The target is an acyl carrier protein from Campylobacter, possibly only one domain of it.

Target sequence: MDNNEFEKLLAKANLGKKEFSQISNTPYQTIMNWKRIDSVPDWTKPFLENHLKVKSYEQIKEIVFKIEKP

Starting binder, a nanobody: QVQLQESGGGLVQAGGSLRLSCAASRSIPNVAMENWYRQPPGMQRELVATIFKSGKLTYADSVKGRFTISRDRARNTVYLQMNSLKPEDTGVYYCNAVVTKGPFGDLEEYWGQGTQVTVSS

Computed backbone of the complex, before any changes:
């Protein structure tokens, strides 16, 4: 995918590139190289989509646990 | 060993045209993008134009609408068509190829030796 699509996915996930570097264990310079060449590895899309799903699950799980506790 | 060689530079009057060529000694695998840079006299080298693997083109604002980058994969050659030349376009023009190597997206660059373009008023 191109860098514009990647940046839109990051924004949707409320992540900066430095945060993405940390959670994906990808060196920051590697991510900047993706912008330079306008080509981003395809694995990043399902990675970010799954990150969003996990965050949503954690939010729902926390709400459920609060309701079930007296 | 891949080598890049620029040609087509020279002296031209303002308003004129030149076409630069950058020939690779053989096909370059895994090319991510190909660039033209220029270095005006006494100044830093600056990016002029890029052609990406996808075919997307980008240009410096100072040359947009006057310069066109293109490539011929069969001849392993990248071109820069320069129209409506101005004295400020004077400088040494370098071609550059950027390739990806390895599974981690490391970049390797190849550079030509440069060709002089002089635009007289």
């Amino acid at each position: 995918m191109d860098n514009n699509e990647f940046e839109k996915l990051l924004a949707k996930a409320n992540l900066g590139k430095k945060e993405f570097s940390q959670i994906s264990n990808t060196p920051y310079q590697t991510i900047m190289n993706w912008k330079r060449i306008d080509s981003v590895p395809d694995w990043t899309k399902p990675f970010l989509e799954n990150h969003l799903k996990v965050k949503s699950y954690e939010q729902i799980k926390e709400i459920v646990f609060k309701i079930e506790k007296p | 060993q891949v080598q890049l060689q620029e040609s087509g530079g020279g002296l031209v009057q303002a308003g004129g045209s030149l076409r630069l060529s950058c020939a690779a000694s053989r096909s370059i695998p895994n090319v991510a993008m190909e660039n033209w840079y220029r270095q005006p006299p006494g100044m830093q080298r600056e990016l002029v134009a890029t052609i990406f693997k996808s075919g997307k083109l980008t240009y410096a604002d100072s040359v947009k609408g006057r310069f066109t980058i293109s490539r011929d994969r069969a001849r392993n050659t990248v071109y820069l068509q320069m129209n409506s030349l101005k004295p400020e376009d004077t400088g040494v023009y370098y071609c550059n190829a950027v390739v990806t190597k390895g599974p981690f997206g490391d970049l390797e660059e190849y550079w030509g030796q440069g060709t002089q373009v002089t635009v007289s008023s």

Every structure and every effect on binding described here is computed, and none has been measured. Residues are numbered sequentially along each chain as shown.

## Design 1: Ala32Thr

The first design changes the starting binder, which is the best design so far. Ala32 sits in the nanobody's first binding loop, CDR1, where its small side chain packs against the target's Ile37, near the end of a helix. Threonine is slightly larger and brings a hydroxyl group.

The binder carrying Ala32Thr is predicted to underperform the best design so far, so Ala32 stays. The model does not settle on a dependable arrangement for Thr32, so its contacts can't be read. A likely reason is that the added bulk and polarity suit a snug, greasy contact with Ile37 less well.

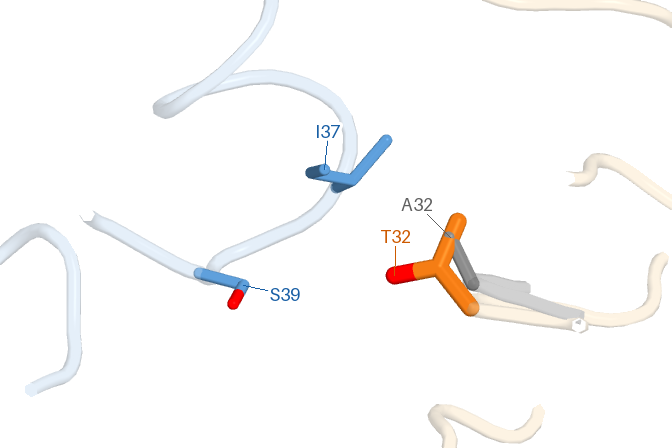
Ala32Thr in close-up, with the old side chain in gray, the new one in orange and the target's Ile37 and Ser39 in blue. Only one of the repeated predictions is pictured each time, with dashes for its possible hydrogen bonds; the text counts only contacts that most of the models share.

## Design 2: Phe104Ser

Phe104 is in CDR3, the long third loop. Despite its size, it makes only marginal contact with the target's Thr30. Serine replaces the large aromatic ring with a small polar group.

Carrying Phe104Ser, the modelled complex appears more stable than the best design so far, and the change is carried forward. The backbone of Ser104 now hydrogen-bonds to Thr30, and the backbone of neighboring Gly105 hydrogen-bonds to Asn33. Neither bond uses the serine side chain. The inference is that a large hydrophobic ring with little to pack on is cheap to give up.

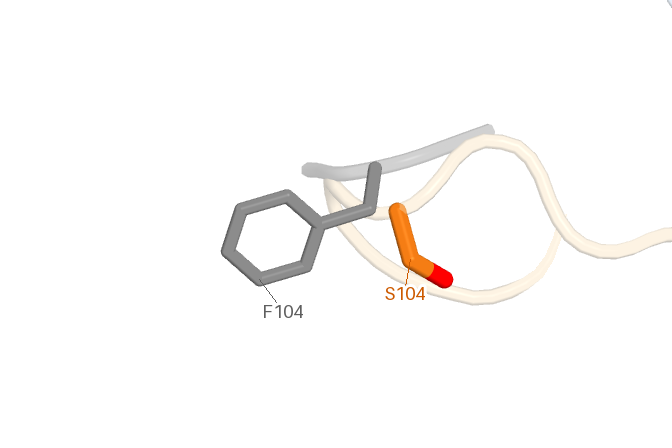
Phe104Ser in close-up, with no target residue near enough to be drawn.

## Design 3: Ala32Trp

This design returns to Ala32, still packed on the target's Ile37. Tryptophan is the largest side chain available, and it is aromatic where threonine is polar.

Predicted binding deteriorates sharply versus the best design so far, and Ala32 is kept. No reliable placement emerges for Trp32. Together with Ala32Thr, this suggests limited room beside Ile37: a modest increase in size is predicted to hurt, and a large one to hurt more.

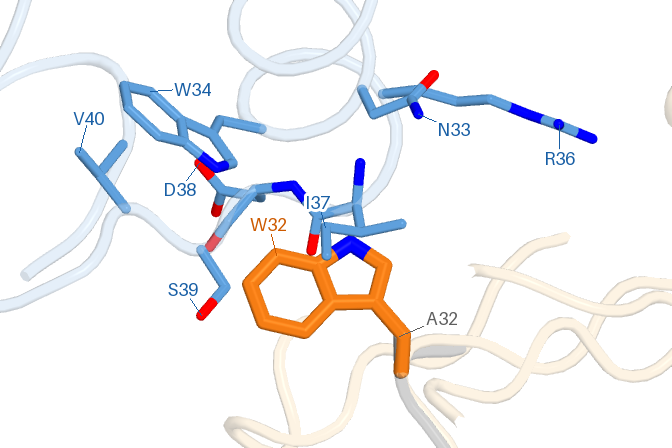
Ala32Trp in close-up, with target residues including Asn33, Trp34, Arg36 and Ile37.

## Design 4: Phe52Glu

Phe52 lies in CDR2, the second loop, and packs on the target's Ile37 and Asp38. Glutamate swaps its hydrophobic ring for a negative charge.

For the Phe52Glu variant, the predicted affinity shows a loss, so Phe52 remains. The modelled contacts of Glu52 are too uncertain to describe. Still, the chemistry offers a plausible reason: glutamate can't replace the hydrophobic packing on Ile37, and its charge has the same sign as that of Asp38.

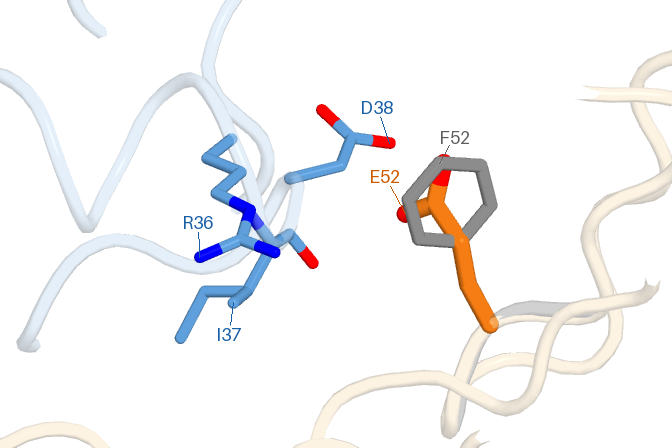
Phe52Glu in close-up, with the target's Arg36, Ile37 and Asp38.

## Design 5: Gly105Phe

Gly105 follows Ser104 in CDR3. Having no side chain, it meets the target only through its backbone, which hydrogen-bonds to Asn33. Phenylalanine adds a broad aromatic ring.

Predicted binding by the Gly105Phe variant surpasses that of the best design so far, and Phe105 is carried forward. The ring packs on Trp34, Ser39, Val40 and Pro41, a patch that glycine left unused. The loop's backbone bonds also shift: Pro103 now reaches Trp43, and Ser104 reaches Trp34 instead of Thr30. The salt bridge between the binder's Lys56 and the target's Asp38 disappears from the model. The new hydrophobic packing probably outweighs that loss.

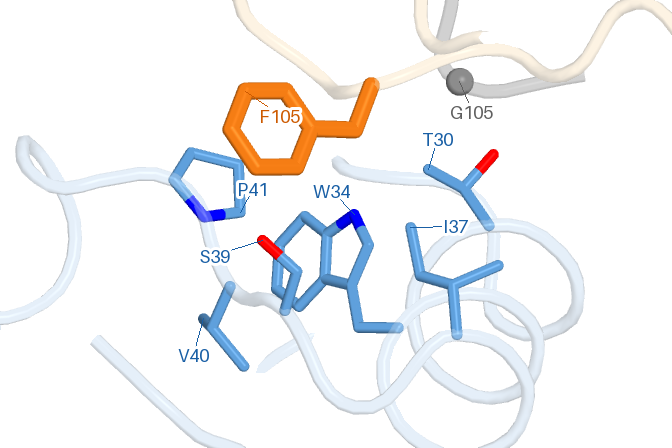
Gly105Phe in close-up, with target residues including Trp34, Ser39, Val40 and Pro41.

## Design 6: Lys56His and Phe105Val

Two changes come together. Lys56, in CDR2, now only grazes the target's Asp38, while Phe105 packs on Trp34, Ser39, Val40 and Pro41. Histidine is less reliably charged than lysine, and valine is smaller than phenylalanine and has no ring.

The binder with both changes is predicted to underperform the best design so far by a wide margin, and neither is kept. Neither new residue has a trustworthy modelled position. Valine offers less surface for packing, which may matter, but the pair can't be separated.

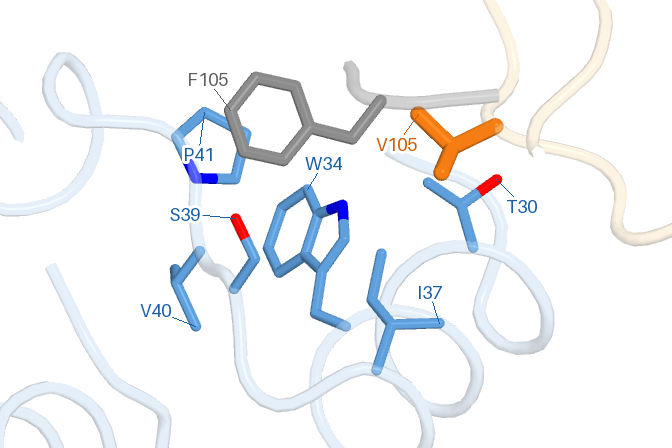
Phe105Val in close-up, with target residues including Trp34, Ser39, Val40 and Pro41.

## Design 7: Pro103Ile and Glu109Gln

Both changes are in CDR3. The backbone of Pro103 hydrogen-bonds to the target's Trp43, and Glu109 forms a salt bridge with Arg36. Glutamine is close to glutamate in size but carries no charge.

Carrying the two changes, the modelled complex appears less stable than the best design so far, which therefore stands. Ile103 keeps the backbone bond to Trp43, whereas Gln109 has only slight contact with Arg36. The lost charge pairing is the likelier cause, although neither change was tried alone.

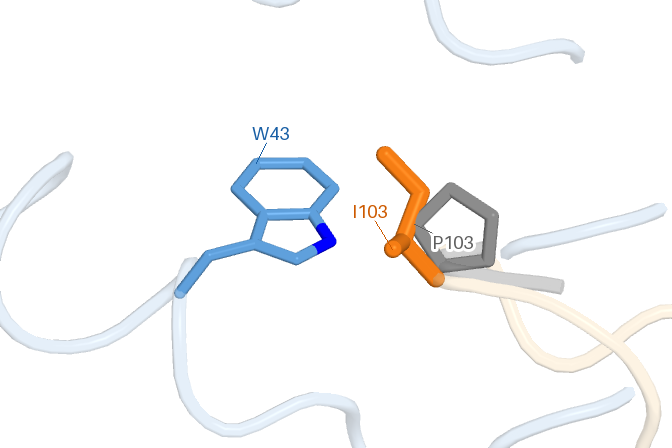
Pro103Ile in close-up, with the target's Trp43.

## Design 8: Asp106Gln and Leu107Gln

Asp106 makes only passing contact with the target's Thr30. Its neighbor Leu107 packs on Asn33 and Ile37. Both become glutamine, which is polar and uncharged.

Predicted binding deteriorates severely versus the best design so far, and both original residues stay. Gln106 has no lasting contact. Gln107 still packs on Asn33 and Ile37 and even gains a hydrogen bond to Arg36, so the contacts alone don't explain the drop. One possibility is the cost of placing a polar side chain against Ile37.

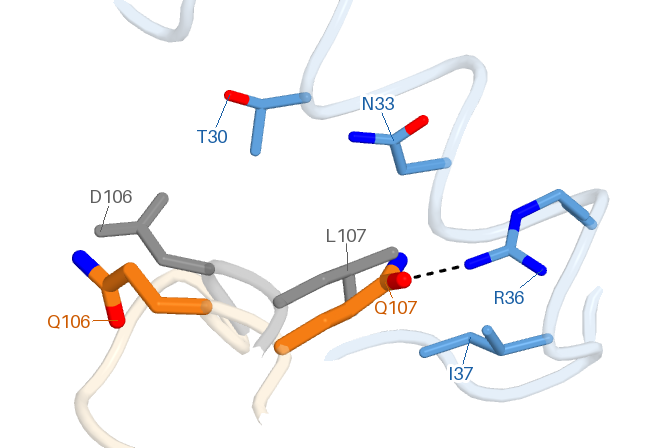
Asp106Gln and Leu107Gln in close-up, with the target's Thr30, Asn33, Arg36 and Ile37.

## Design 9: Thr58Asp and Ser104Arg

Thr58, in CDR2, has no lasting contact with the target. Ser104 touches it through a backbone hydrogen bond to Trp34. Aspartate brings a negative charge, and arginine a long, positively charged side chain.

For this pair, the predicted affinity shows a gain, and both changes are carried forward. The side chain of Arg104 hydrogen-bonds to the backbone of Asn25, in a target loop, while its own backbone keeps the bond to Trp34. The salt bridge from Lys56 to Asp38 also returns. Asp58 still touches nothing lasting. Arginine's added reach probably helps, but the two contributions aren't isolated.

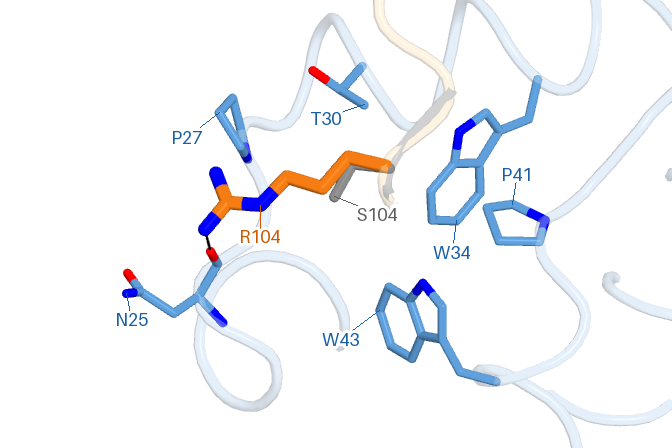
Ser104Arg in close-up, with target residues including Asn25, Trp34 and Trp43.

## Design 10: Pro103Met and Phe105Pro

Pro103 still bonds to Trp43 through its backbone, and Phe105 now packs on Ser39, Val40 and Pro41. Methionine is flexible, while proline is compact and rigid.

Predicted binding by this variant trails that of the best design so far by a large margin, so both changes are dropped. The binder takes up a different pose, in which Pro105 contacts Met1, Asp2 and Ser39, and Met103 loses its contact. Losing the aromatic packing may contribute, but the shifted pose prevents a residue-by-residue explanation.

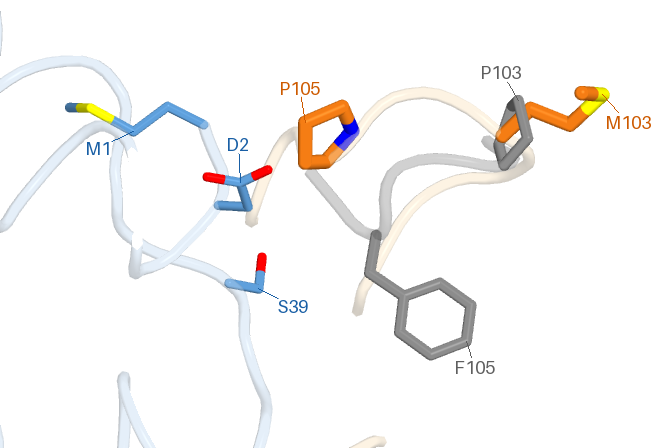
Phe105Pro and Pro103Met in close-up, with the target's Met1, Asp2 and Ser39.

## Design 11: Pro103Ser and Phe105Tyr

The same two positions change again, from the same starting contacts. Serine is small and polar. Tyrosine keeps phenylalanine's ring and adds a hydroxyl group.

The binder with these changes is predicted to underperform the best design so far by far, and Pro103 and Phe105 remain. Neither replacement is placed with any certainty. The extra hydroxyl may suit the hydrophobic surface poorly, but Pro103Ser could equally be responsible.

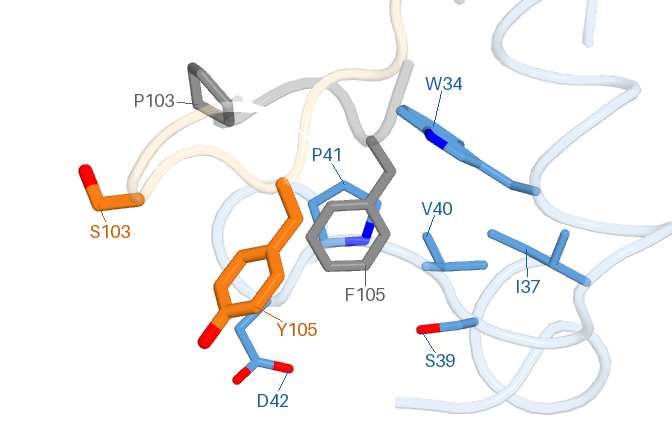
Phe105Tyr and Pro103Ser in close-up, with target residues including Ser39, Val40 and Pro41.

## Design 12: Leu107Trp

Leu107 packs on the target's Asn33 and Ile37. Tryptophan is also largely hydrophobic, but much bulkier.

Carrying Leu107Trp, the modelled complex appears far less stable than the best design so far, and Leu107 stays. The contacts of Trp107 can't be read with confidence. Since hydrophobic character is largely retained, excess size is the natural suspect.

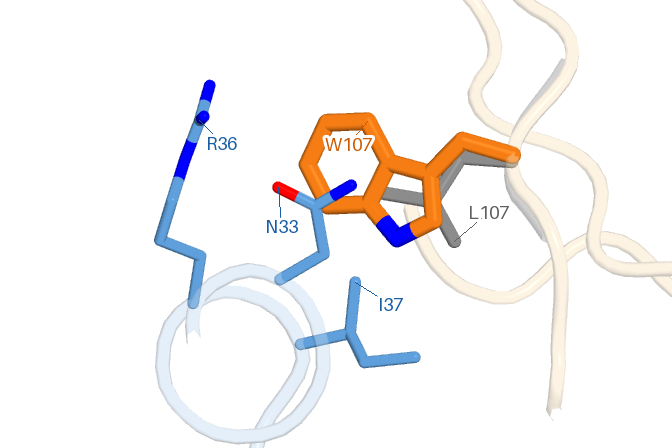
Leu107Trp in close-up, with the target's Asn33, Arg36 and Ile37.

## Design 13: Phe105Ile

Phe105 changes alone here, from its packing on Ser39, Val40 and Pro41. Isoleucine is hydrophobic too, but branched and without a ring.

Predicted binding deteriorates greatly versus the best design so far, which is retained. Ile105 has no dependable modelled position. Hydrophobicity alone seems insufficient; the flat aromatic ring probably matters.

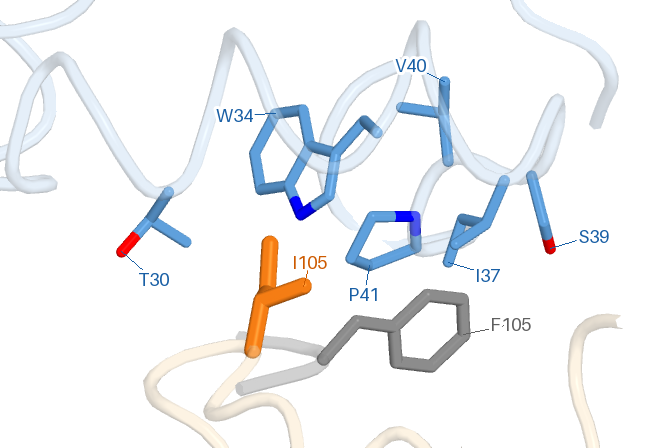
Phe105Ile in close-up, with target residues including Trp34, Ser39, Val40 and Pro41.

## Design 14: Lys56Tyr

Lys56 again forms its salt bridge with the target's Asp38. Tyrosine is large and aromatic, but has no positive charge.

For Lys56Tyr, the predicted affinity shows a loss, and Lys56 stays. Tyr56 keeps no lasting contact with the target. The simplest inference is that a neutral ring can't replace a charge pairing with Asp38.

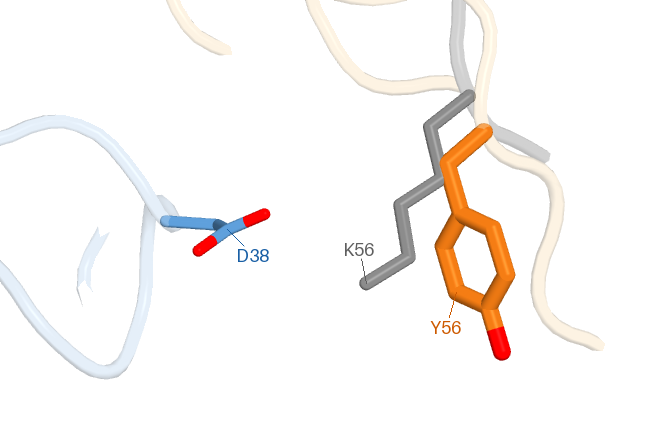
Lys56Tyr in close-up, with the target's Asp38.

## Design 15: Arg104Leu and Leu107Phe

Arg104 bonds to the backbone of Asn25 through its side chain and to Trp34 through its own backbone. Leu107 packs on Asn33 and Ile37. The changes put a neutral leucine at 104 and a larger, aromatic side chain at 107.

Predicted binding by this variant falls far short of the best design so far, and neither change is kept. Leu104 retains only the backbone bond to Trp34. Phe107 packs on Asn33 and Arg36, no longer on Ile37, and the salt bridge from Lys56 to Asp38 is gone. These losses fit the result, but can't be divided between the two changes.

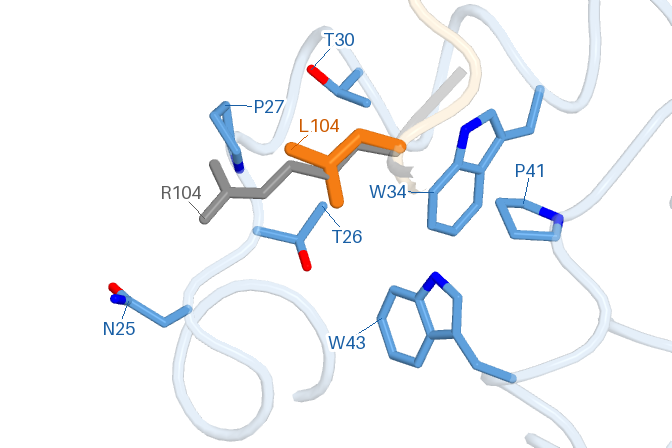
Arg104Leu in close-up, with target residues including Asn25, Trp34 and Trp43.

## Design 16: Lys56Leu and Phe105Met

This design replaces Lys56, which pairs with Asp38, and Phe105, which packs on Ser39, Val40 and Pro41. Both newcomers are uncharged, flexible and hydrophobic.

The binder with both changes is predicted to underperform the best design so far by a wide margin, so both are rejected. Met105 packs on the same three residues as phenylalanine did, while Leu56 scarcely meets Asp38. The lost salt bridge probably contributes, though the contacts don't account for the size of the drop.

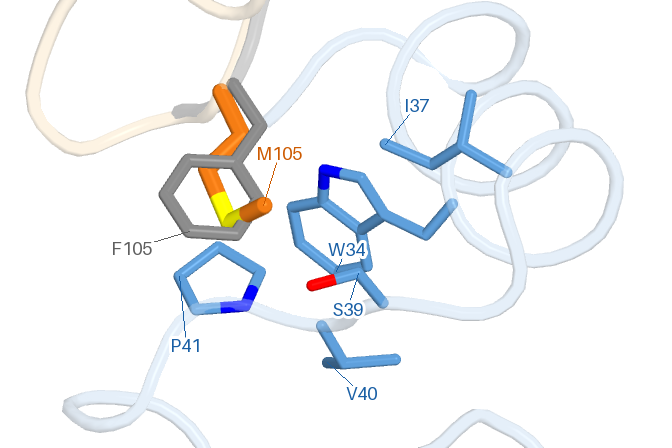
Phe105Met in close-up, with target residues including Ser39, Val40 and Pro41.

## Design 17: Met33Phe and Arg104Lys

Met33, in CDR1, packs on the target's Arg36 and Ile37. Arg104 makes its two bonds to Asn25 and Trp34. Phenylalanine is more rigid than methionine, and lysine keeps arginine's positive charge in a different shape.

Carrying both changes, the modelled complex appears much less stable than the best design so far, which holds its place. Neither new residue has readable contacts. Positive charge at 104 may not be enough by itself, but the fault could also lie with Phe33.

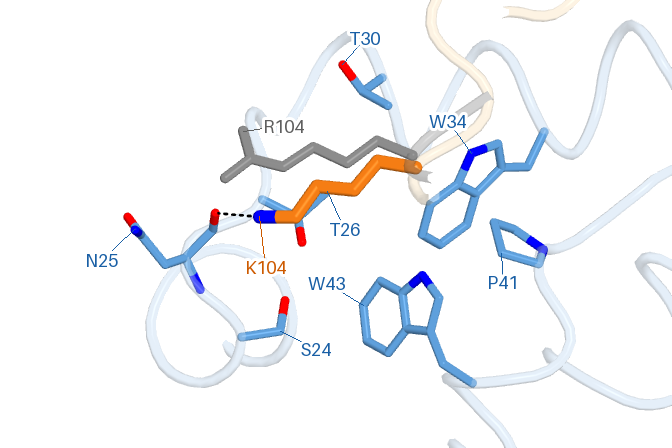
Arg104Lys in close-up, with target residues including Asn25, Trp34 and Trp43.

## Design 18: Phe105His

Phe105 changes alone once more. Histidine has a ring, but a smaller and more polar one.

Predicted binding deteriorates heavily versus the best design so far, and Phe105 stays. His105 hydrogen-bonds to Ser39 and packs on Pro41, but no longer packs on Val40. The new polar contact probably doesn't repay the lost hydrophobic packing.

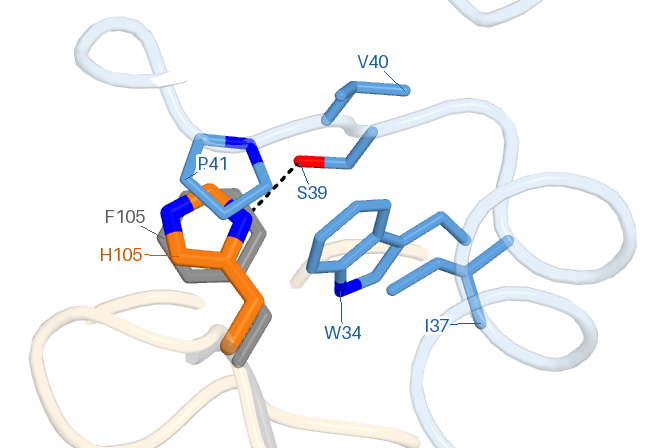
Phe105His in close-up, with target residues including Ser39, Val40 and Pro41.

## The final design

The overall best is Design 9. Relative to the starting binder it carries Thr58Asp, Phe104Arg (by way of serine) and Gly105Phe, and it is predicted to bind far better.

Final binder sequence: QVQLQESGGGLVQAGGSLRLSCAASRSIPNVAMENWYRQPPGMQRELVATIFKSGKLDYADSVKGRFTISRDRARNTVYLQMNSLKPEDTGVYYCNAVVTKGPRFDLEEYWGQGTQVTVSS

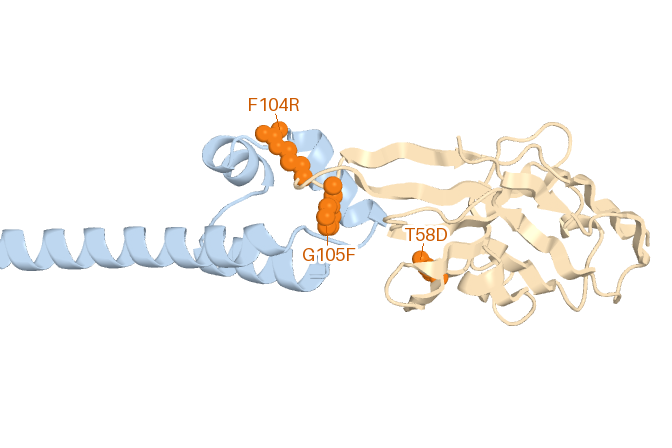
The whole final complex, with the target in pale blue, the binder in pale orange and the side chains that differ from the start as orange spheres.

## What this target wants from a binder

The predictions favor a hydrophobic center around the target's Ile37, ringed by charged and polar contacts. Position 32 needs to stay small, as both larger residues are predicted to weaken binding. Position 52 favors a hydrophobic ring over a negative charge, and position 107 favors leucine: tryptophan fails alone, while glutamine and phenylalanine fail only in company. Met33 also packs here, but its one replacement came with another change.

Position 105 favors phenylalanine against Ser39, Val40 and Pro41. Isoleucine and histidine are each predicted to be much worse on their own; valine, proline, tyrosine and methionine also do badly, but always alongside a second change.

At the edges, charge matters. Position 56 favors a positively charged lysine facing Asp38, and Glu109 likely earns its place by pairing with Arg36. Arg104 appears useful for reaching the backbone of Asn25, though it was never tested apart from other changes. The backbone bond from Pro103 to Trp43 seems worth keeping, with the same caution.

What to avoid, then, is extra bulk at 32 or 107, negative charge at 52, loss of positive charge at 56, and trading the ring at 105 for another side chain merely because it is hydrophobic or can form a hydrogen bond.